User: The target is a polymer-forming cytoskeletal family protein from Vibrio.

Target sequence: MKHFTFCLLLLASFGATSGTITINGKTYTGNNVIVNNGVNGSIIIDGNNRVVGDATEINIQVTGNINSLNVTSCHTCIVNGSVGTVESTSGDVQVGDVSGNVTTVSGDVHAHRIEGDVSSVSGDIRQ

Starting minibinder: SLFRMRLLKFSKILLEMTEAMNEGKLTEEIQKEFKRLYNELTDDEKEYMAQEVKDAGKDFPKIIEVAKELIEEFA

Modelled complex:
Amino acid sequence: MKHFTFCLLLLASFGATSGTITINGKTYTGNNVIVNNGVNGSIIIDGNNRVVGDATEINIQVTGNINSLNVTSCHTCIVNGSVGTVESTSGDVQVGDVSGNVTTVSGDVHAHRIEGDVSSVSGDIRQ
Amino acid sequence: SLFRMRLLKFSKILLEMTEAMNEGKLTEEIQKEFKRLYNELTDDEKEYMAQEVKDAGKDFPKIIEVAKELIEEFA
């Protein structure tokens, strides 16, 4: 009885970083988000493939903190929280604090603060 | 020429990094090499690459095509 409550509180205290990820109205949880713009457009969350179907626009909103965001393309990519690393090919991304690196080819990245290195071919990276 | 060699090396890492991002296989080593080769480019070479990538815009398949075409051009 008492030790179940105590163990639950301890797990909450050591809780893993995990964001709530909403993709085109469907909600998931996870820590590492990959947005592919291949033939079928797909999302991978912590190694689990999520097929977006026939959607021509991928809209992603994350609440909380995640470890990584890798984007080939998206219509809307927003993280309301912190991210470890951000990589984008052509997706525009808005995030809070980035504790690691930001790398983009042509996607724009707007972050509140970037602790790591930035590399961009033609995308704008703003703090 | 040094111009051709630097742009060839950078076009190769651009392709490798872009494909790795698409496949979820991007590593810190690929990112470090991308940054190193980008910083070896002169300002004119950086502007050249920016214009080539800008023409592809946000079209992911076109960005891959640009990298492949530049590899063929400078090989």

Expert: All structures and outcomes here are computed predictions of the binding interface, not measurements.

User: If L14Y goes into the binder, is the complex more or less stable?

Expert: Less stable, by prediction. L14, in binder helix 1, rests against the target's V105, while the tyrosine variant has no reliable docking arrangement. The larger, polar ring may fit poorly there. The starting design remains the current lead.

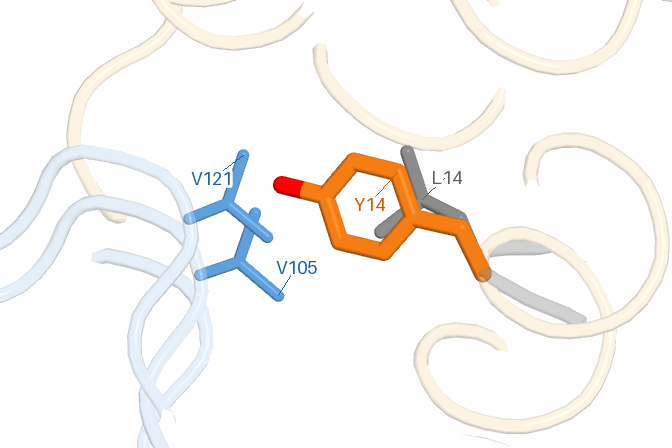
L14Y overlaid on the earlier pose near target V105 and V121, with the old side chain gray, the new one orange and target residues blue. Dashes in these pictures mark polar contacts in a single prediction; the text goes by what most predictions agree on, which may be fewer bonds.

User: Does M21Y sacrifice binding strength?

Expert: Yes, predicted strength drops. M21 in helix 1 lies along the target's E87, S88 and T89, and the variant cannot be placed with confidence. A flexible methionine probably follows this surface better than a rigid ring.

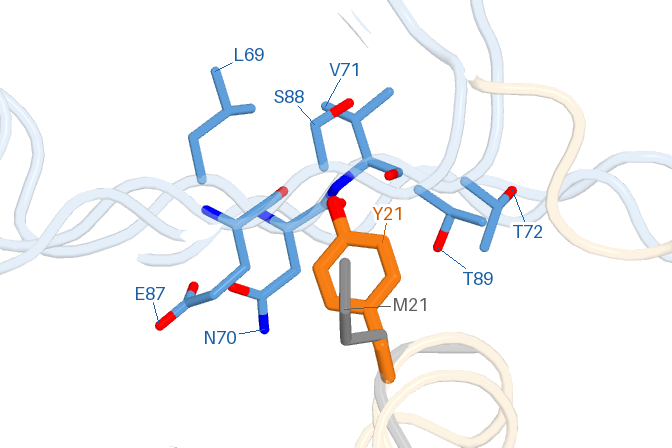
M21Y overlaid on the earlier pose near target N70, V71, E87, S88 and T89.

User: Describe the change in predicted affinity from M17F.

Expert: Predicted affinity rises sharply, and this variant becomes the current lead. M17 in helix 1 meets only the target's T103, whereas F17 also reaches E87, T89 and V105. The broad ring plausibly covers the nonpolar parts of these side chains more fully.

Elsewhere, binder M21 gains target N70 and V71, and binder Y38 gains target S119. Binder F34 gives up target V121, and binder K58 loses its packing and backbone hydrogen bond with target S90.

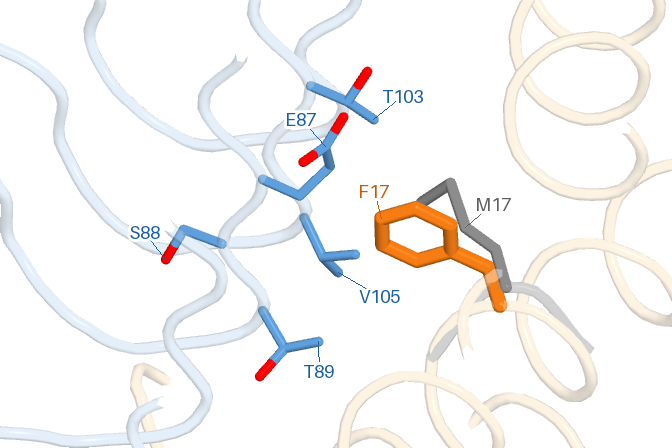
M17F beside target E87, S88, T89, T103 and V105.

User: If we swap in F17L, does the binder hold on any differently?

Expert: Yes, it is predicted to lose much of its hold. Leucine only grazes the target's V105, abandoning the ring's other contacts, and binder K35 loses its salt bridge to target D117. Hydrophobicity alone seems insufficient without the ring's reach, so F17 stays.

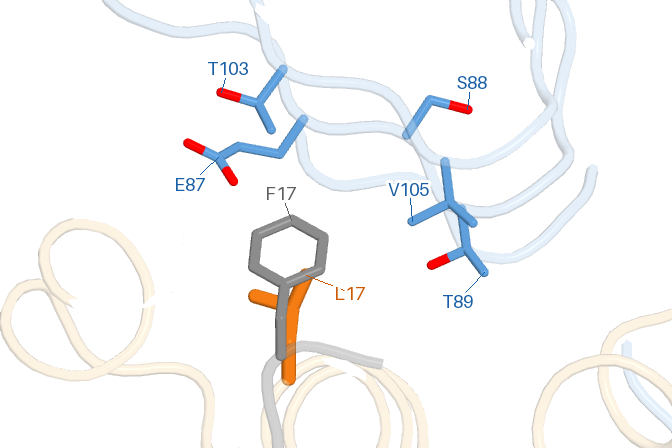
F17L beside target E87, T89, T103 and V105.

User: Is A50L worth pursuing for binding?

Expert: No, predicted binding is far worse. A50 in helix 3 just brushes the target's V121 and S122, and the leucine variant has no dependable pose. Those faint contacts do not explain so large a loss.

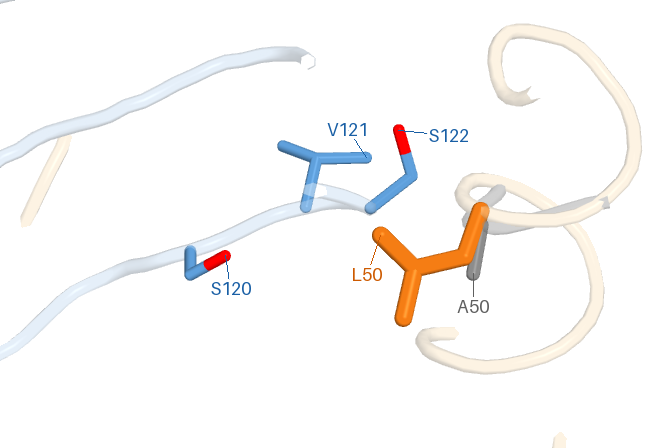
A50L overlaid on the earlier pose near target S120, V121 and S122.

User: Would V53R hurt how this binder sticks?

Expert: Yes, it is predicted to hurt badly. V53 in helix 3 nestles against the target's V105, V121 and S122, and with arginine the docking becomes uncertain. A long, charged side chain probably suits this valine patch poorly.

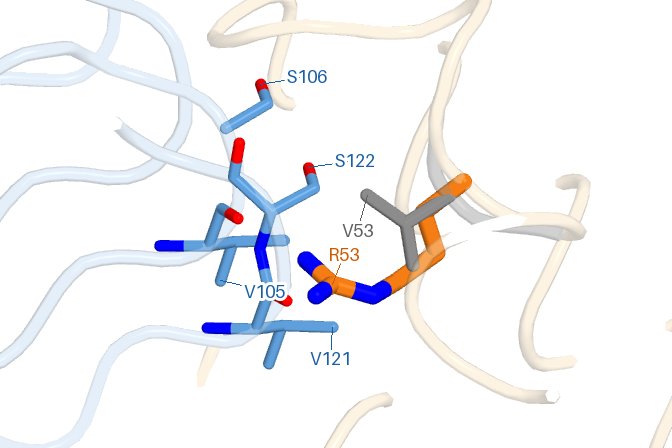
V53R overlaid on the earlier pose near target V105, S106, V121 and S122.

User: With F10Y, is the complex more or less stable?

Expert: Much less stable, as modelled. Either ring at this helix 1 position touches the target's V121, but binder Y38 loses its packing against target S119 and S120, and binder K58 against target S106. The added hydroxyl may be costly to bury, shifting the fit despite small gains elsewhere.

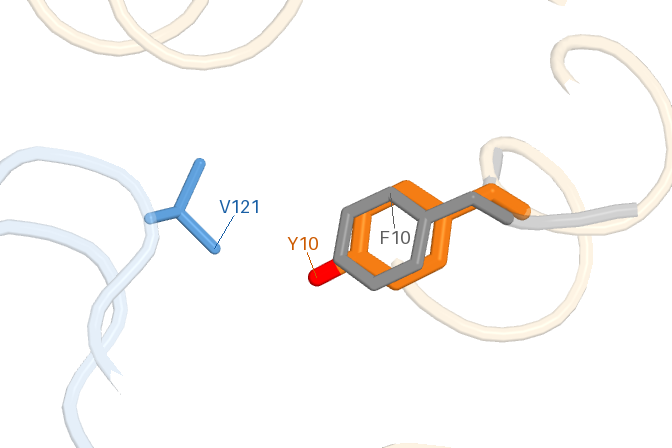
F10Y beside target V121.

User: Does F17S sacrifice binding strength?

Expert: Yes, a great deal of predicted strength is lost. The ring spanning the target's E87, T89, T103 and V105 is gone, and no trustworthy pose emerges. Small, polar serine presumably cannot cover that surface.

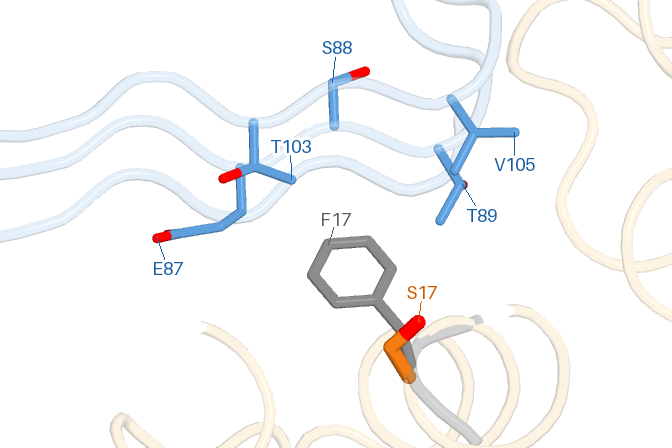
F17S overlaid on the earlier pose near target E87, T89, T103 and V105.

User: How does predicted affinity change with I63N?

Expert: Predicted affinity falls steeply. I63 in helix 4 leans on the target's V105, while asparagine instead hydrogen bonds to target S90 and S106. Binder K58 also stops packing against that S106. The new bonds probably fail to repay the lost nonpolar contact and the cost of shedding water.

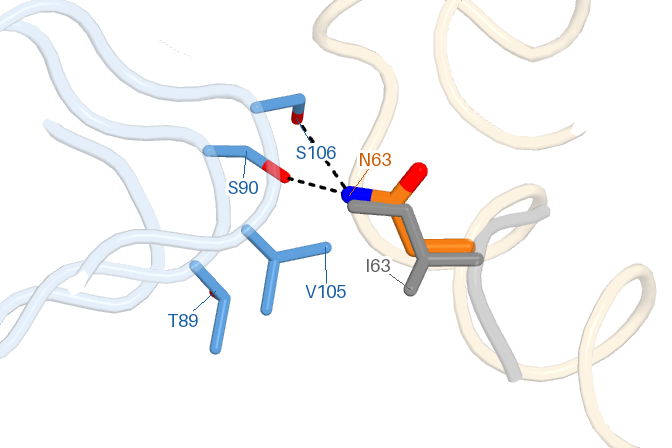
I63N beside target T89, S90, V105 and S106.

User: If this round swaps in L26F, does the binder's hold change?

Expert: Yes, its predicted hold weakens. Both leucine and phenylalanine in this binder loop sit against the target's E87. The extra bulk finds no new partner, though the contacts leave the decline unexplained.

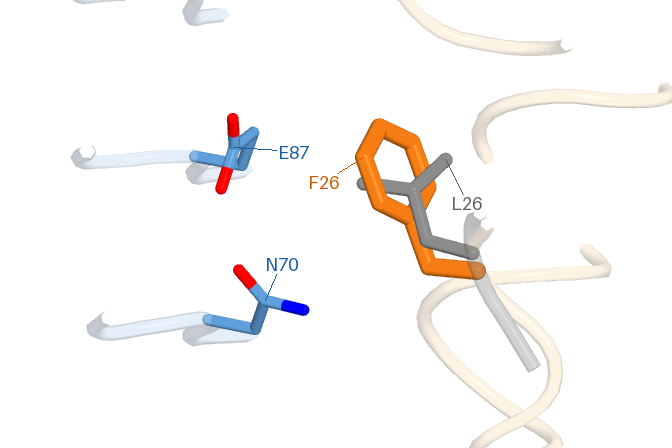
L26F beside target N70 and E87.

User: Is G24F worth pursuing?

Expert: No, it is expected to bind far worse. G24, in a binder loop, skims the target's I34 and N36, and the variant's placement is unreliable. The loop may need glycine's backbone freedom, or lack room for a ring.

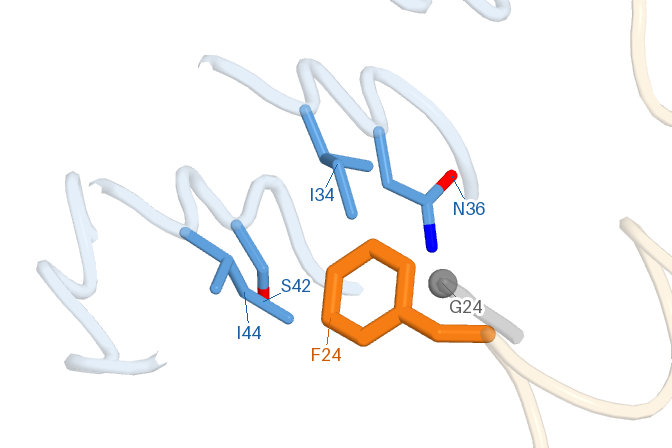
G24F beside target I34, N36, S42 and I44.

User: Would D59Q hurt binding?

Expert: Yes, the predicted harm is large. The binder's loop residue D59 hardly touches target S90, yet glutamine leaves no convincing pose. Aspartate might support the loop's shape, but its contact offers no explanation.

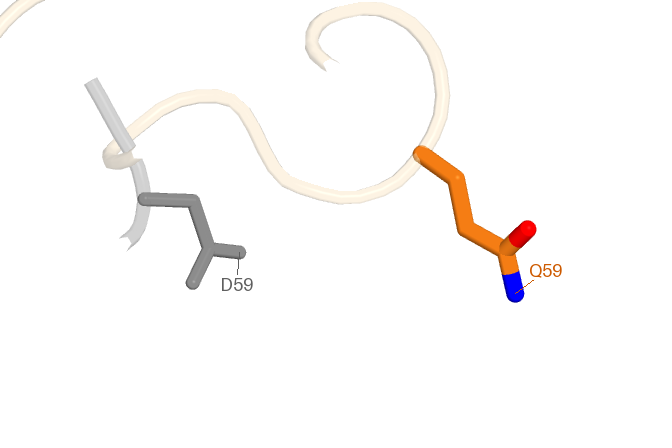
D59Q overlaid on the earlier pose, with no target residue close enough to draw.

User: Would N22Y make the complex more or less stable?

Expert: About equally stable in the prediction. N22 in helix 1 lightly touches the target's N36 and T72. Tyrosine lies against target N36 and G38 and makes a backbone hydrogen bond to N36. These added contacts bring no clear benefit, so the current lead stands.

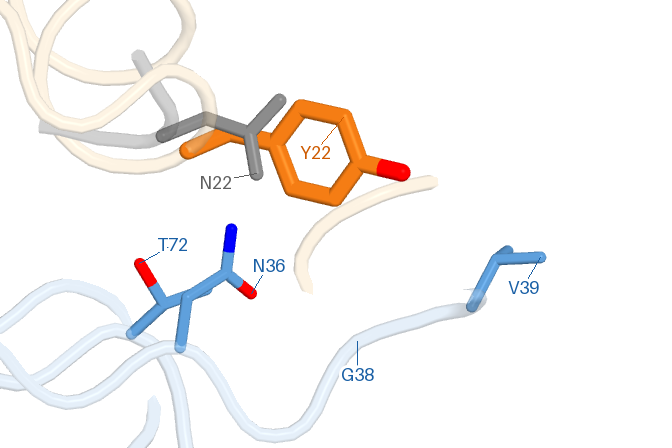
N22Y beside target N36, G38, V39 and T72.

User: Does A50I sacrifice binding strength?

Expert: Yes, computed strength drops heavily. Alanine's glancing contact with the target's V121 and S122 gives way to an uncertain pose. As with leucine, a branched hydrophobic side chain may be awkward here.

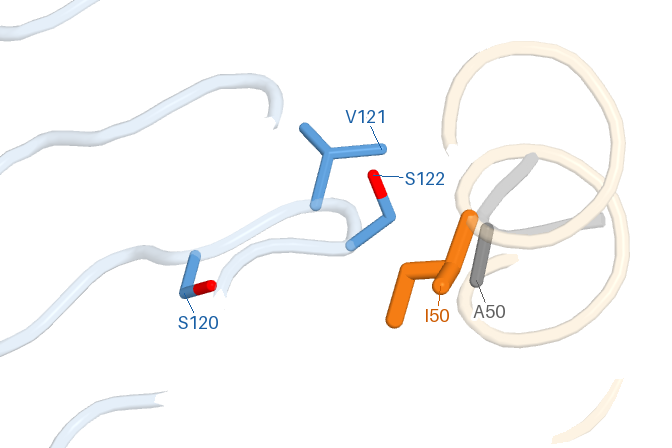
A50I overlaid on the earlier pose near target S120, V121 and S122.

User: Describe what A50E does to predicted affinity.

Expert: Predicted affinity falls a long way. Alanine sits at the edge of the target's V121 and S122, but the glutamate variant cannot be docked reliably. A negative charge may be unwelcome there too.

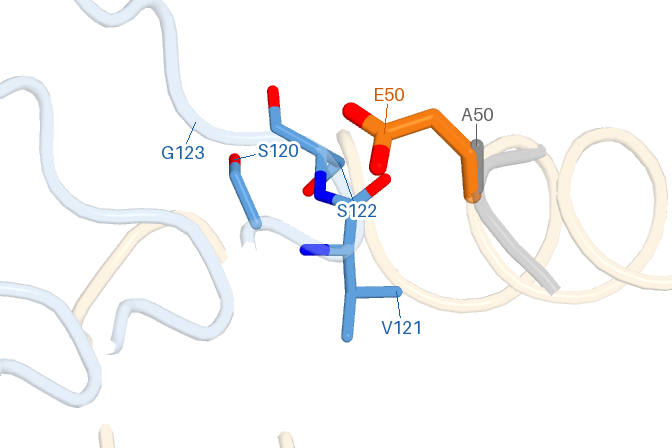
A50E overlaid on the earlier pose near target S120, V121, S122 and G123.

User: With N22V swapped in, does the binder hold on differently?

Expert: Yes, it is predicted to hold on better, and V22 joins F17 in the current lead. Asparagine's faint contacts with the target's N36 and T72 give way to a backbone hydrogen bond to N36. Tyrosine makes that bond too without improving, so the bond alone cannot explain the gain. Compact valine may simply settle more easily here.

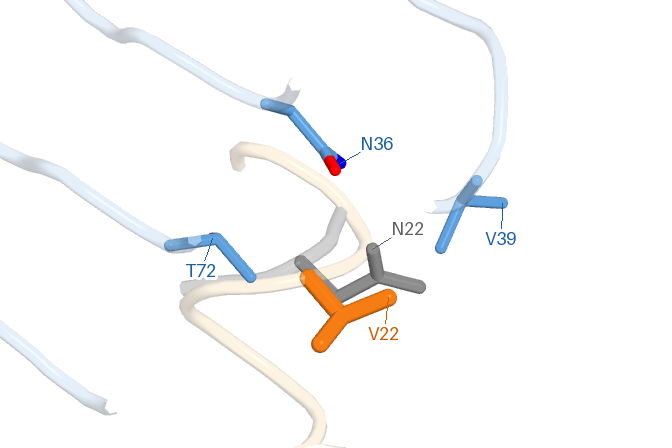
N22V beside target N36, V39 and T72.

User: Is the I63M variant worth pursuing?

Expert: No, modelled binding is far worse than the current lead's. Methionine keeps isoleucine's contact with the target's V105, but binder M21 loses a backbone hydrogen bond to target T72. Isoleucine's stiffer, branched shape may help seat the binder.

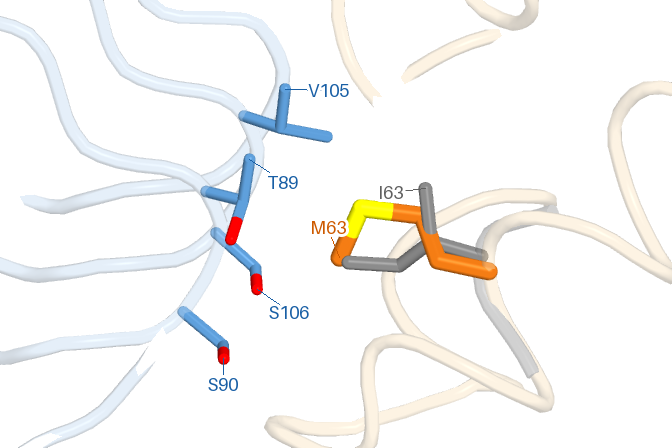
I63M beside target T89, S90, V105 and S106.

User: Would K58M hurt how the binder sticks?

Expert: Yes, it is expected to hurt severely. K58, in a binder loop, forms salt bridges with the target's D92 and D108 and rests against D92 and S106. The methionine variant has no credible pose. Its side chain is similarly long but neutral, which suggests that the charge matters.

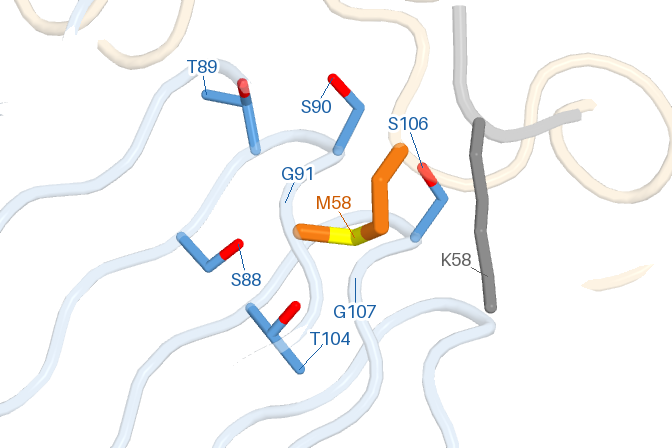
K58M overlaid on the earlier pose near target S90, G91, S106 and G107.

User: If A50K goes in, is the complex more or less stable?

Expert: About equally stable, as computed, so the mutation is not kept. Lysine packs against the target's V121 and S122, which alanine only brushes. Size alone therefore cannot explain the losses with leucine, isoleucine and glutamate. Perhaps lysine's unbranched chain fits while its positive tip stays in water.

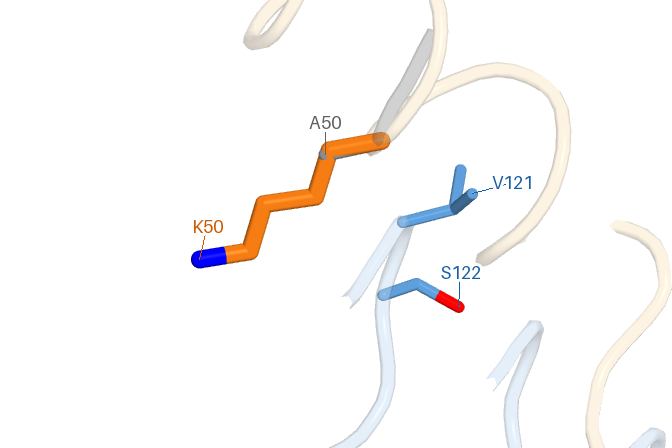
A50K beside target V121 and S122.

User: Which design ranks best overall, and what does this target want?

Expert: The best carries M17F and N22V, and is predicted to bind far better than the start.

Its sequence: SLFRMRLLKFSKILLEFTEAMVEGKLTEEIQKEFKRLYNELTDDEKEYMAQEVKDAGKDFPKIIEVAKELIEEFA

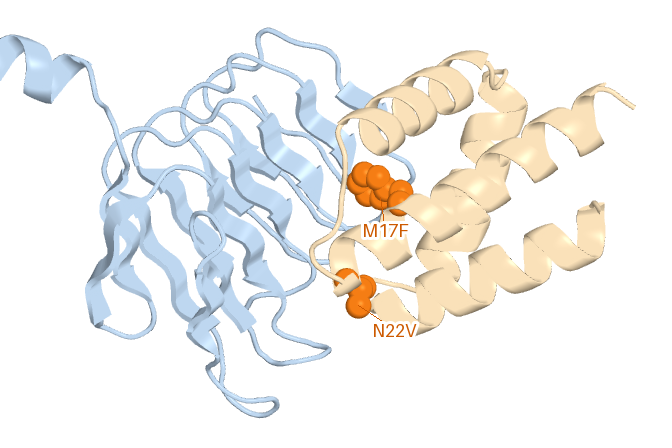
The whole final complex, with the target pale blue, the binder pale orange and the side chains from M17F and N22V as orange spheres.

The predictions favor a closely fitted nonpolar face over the target's T89, T103, V105 and V121. On the binder, that means phenylalanine at 17 and 10, leucine at 14, valine at 53 and isoleucine at 63. Flexible M21 follows the target's E87 to T89, with leucine preferred at 26 and valine at 22.

Around that face, they favor a positive K58 facing the target's D92 and D108. Binder K35 pairs with target D117, binder Y38 hydrogen bonds to the backbone of target S120, and binder F34 and F60 add packing, though no round tests these residues.

They also favor keeping the binder's G24 and D59, with alanine or lysine at 50. They disfavor adding polar or charged groups to the nonpolar face, shrinking F17, or putting rings at 14, 21, 24 or 26. Even conservative mutations such as F10Y and I63M carry large predicted costs.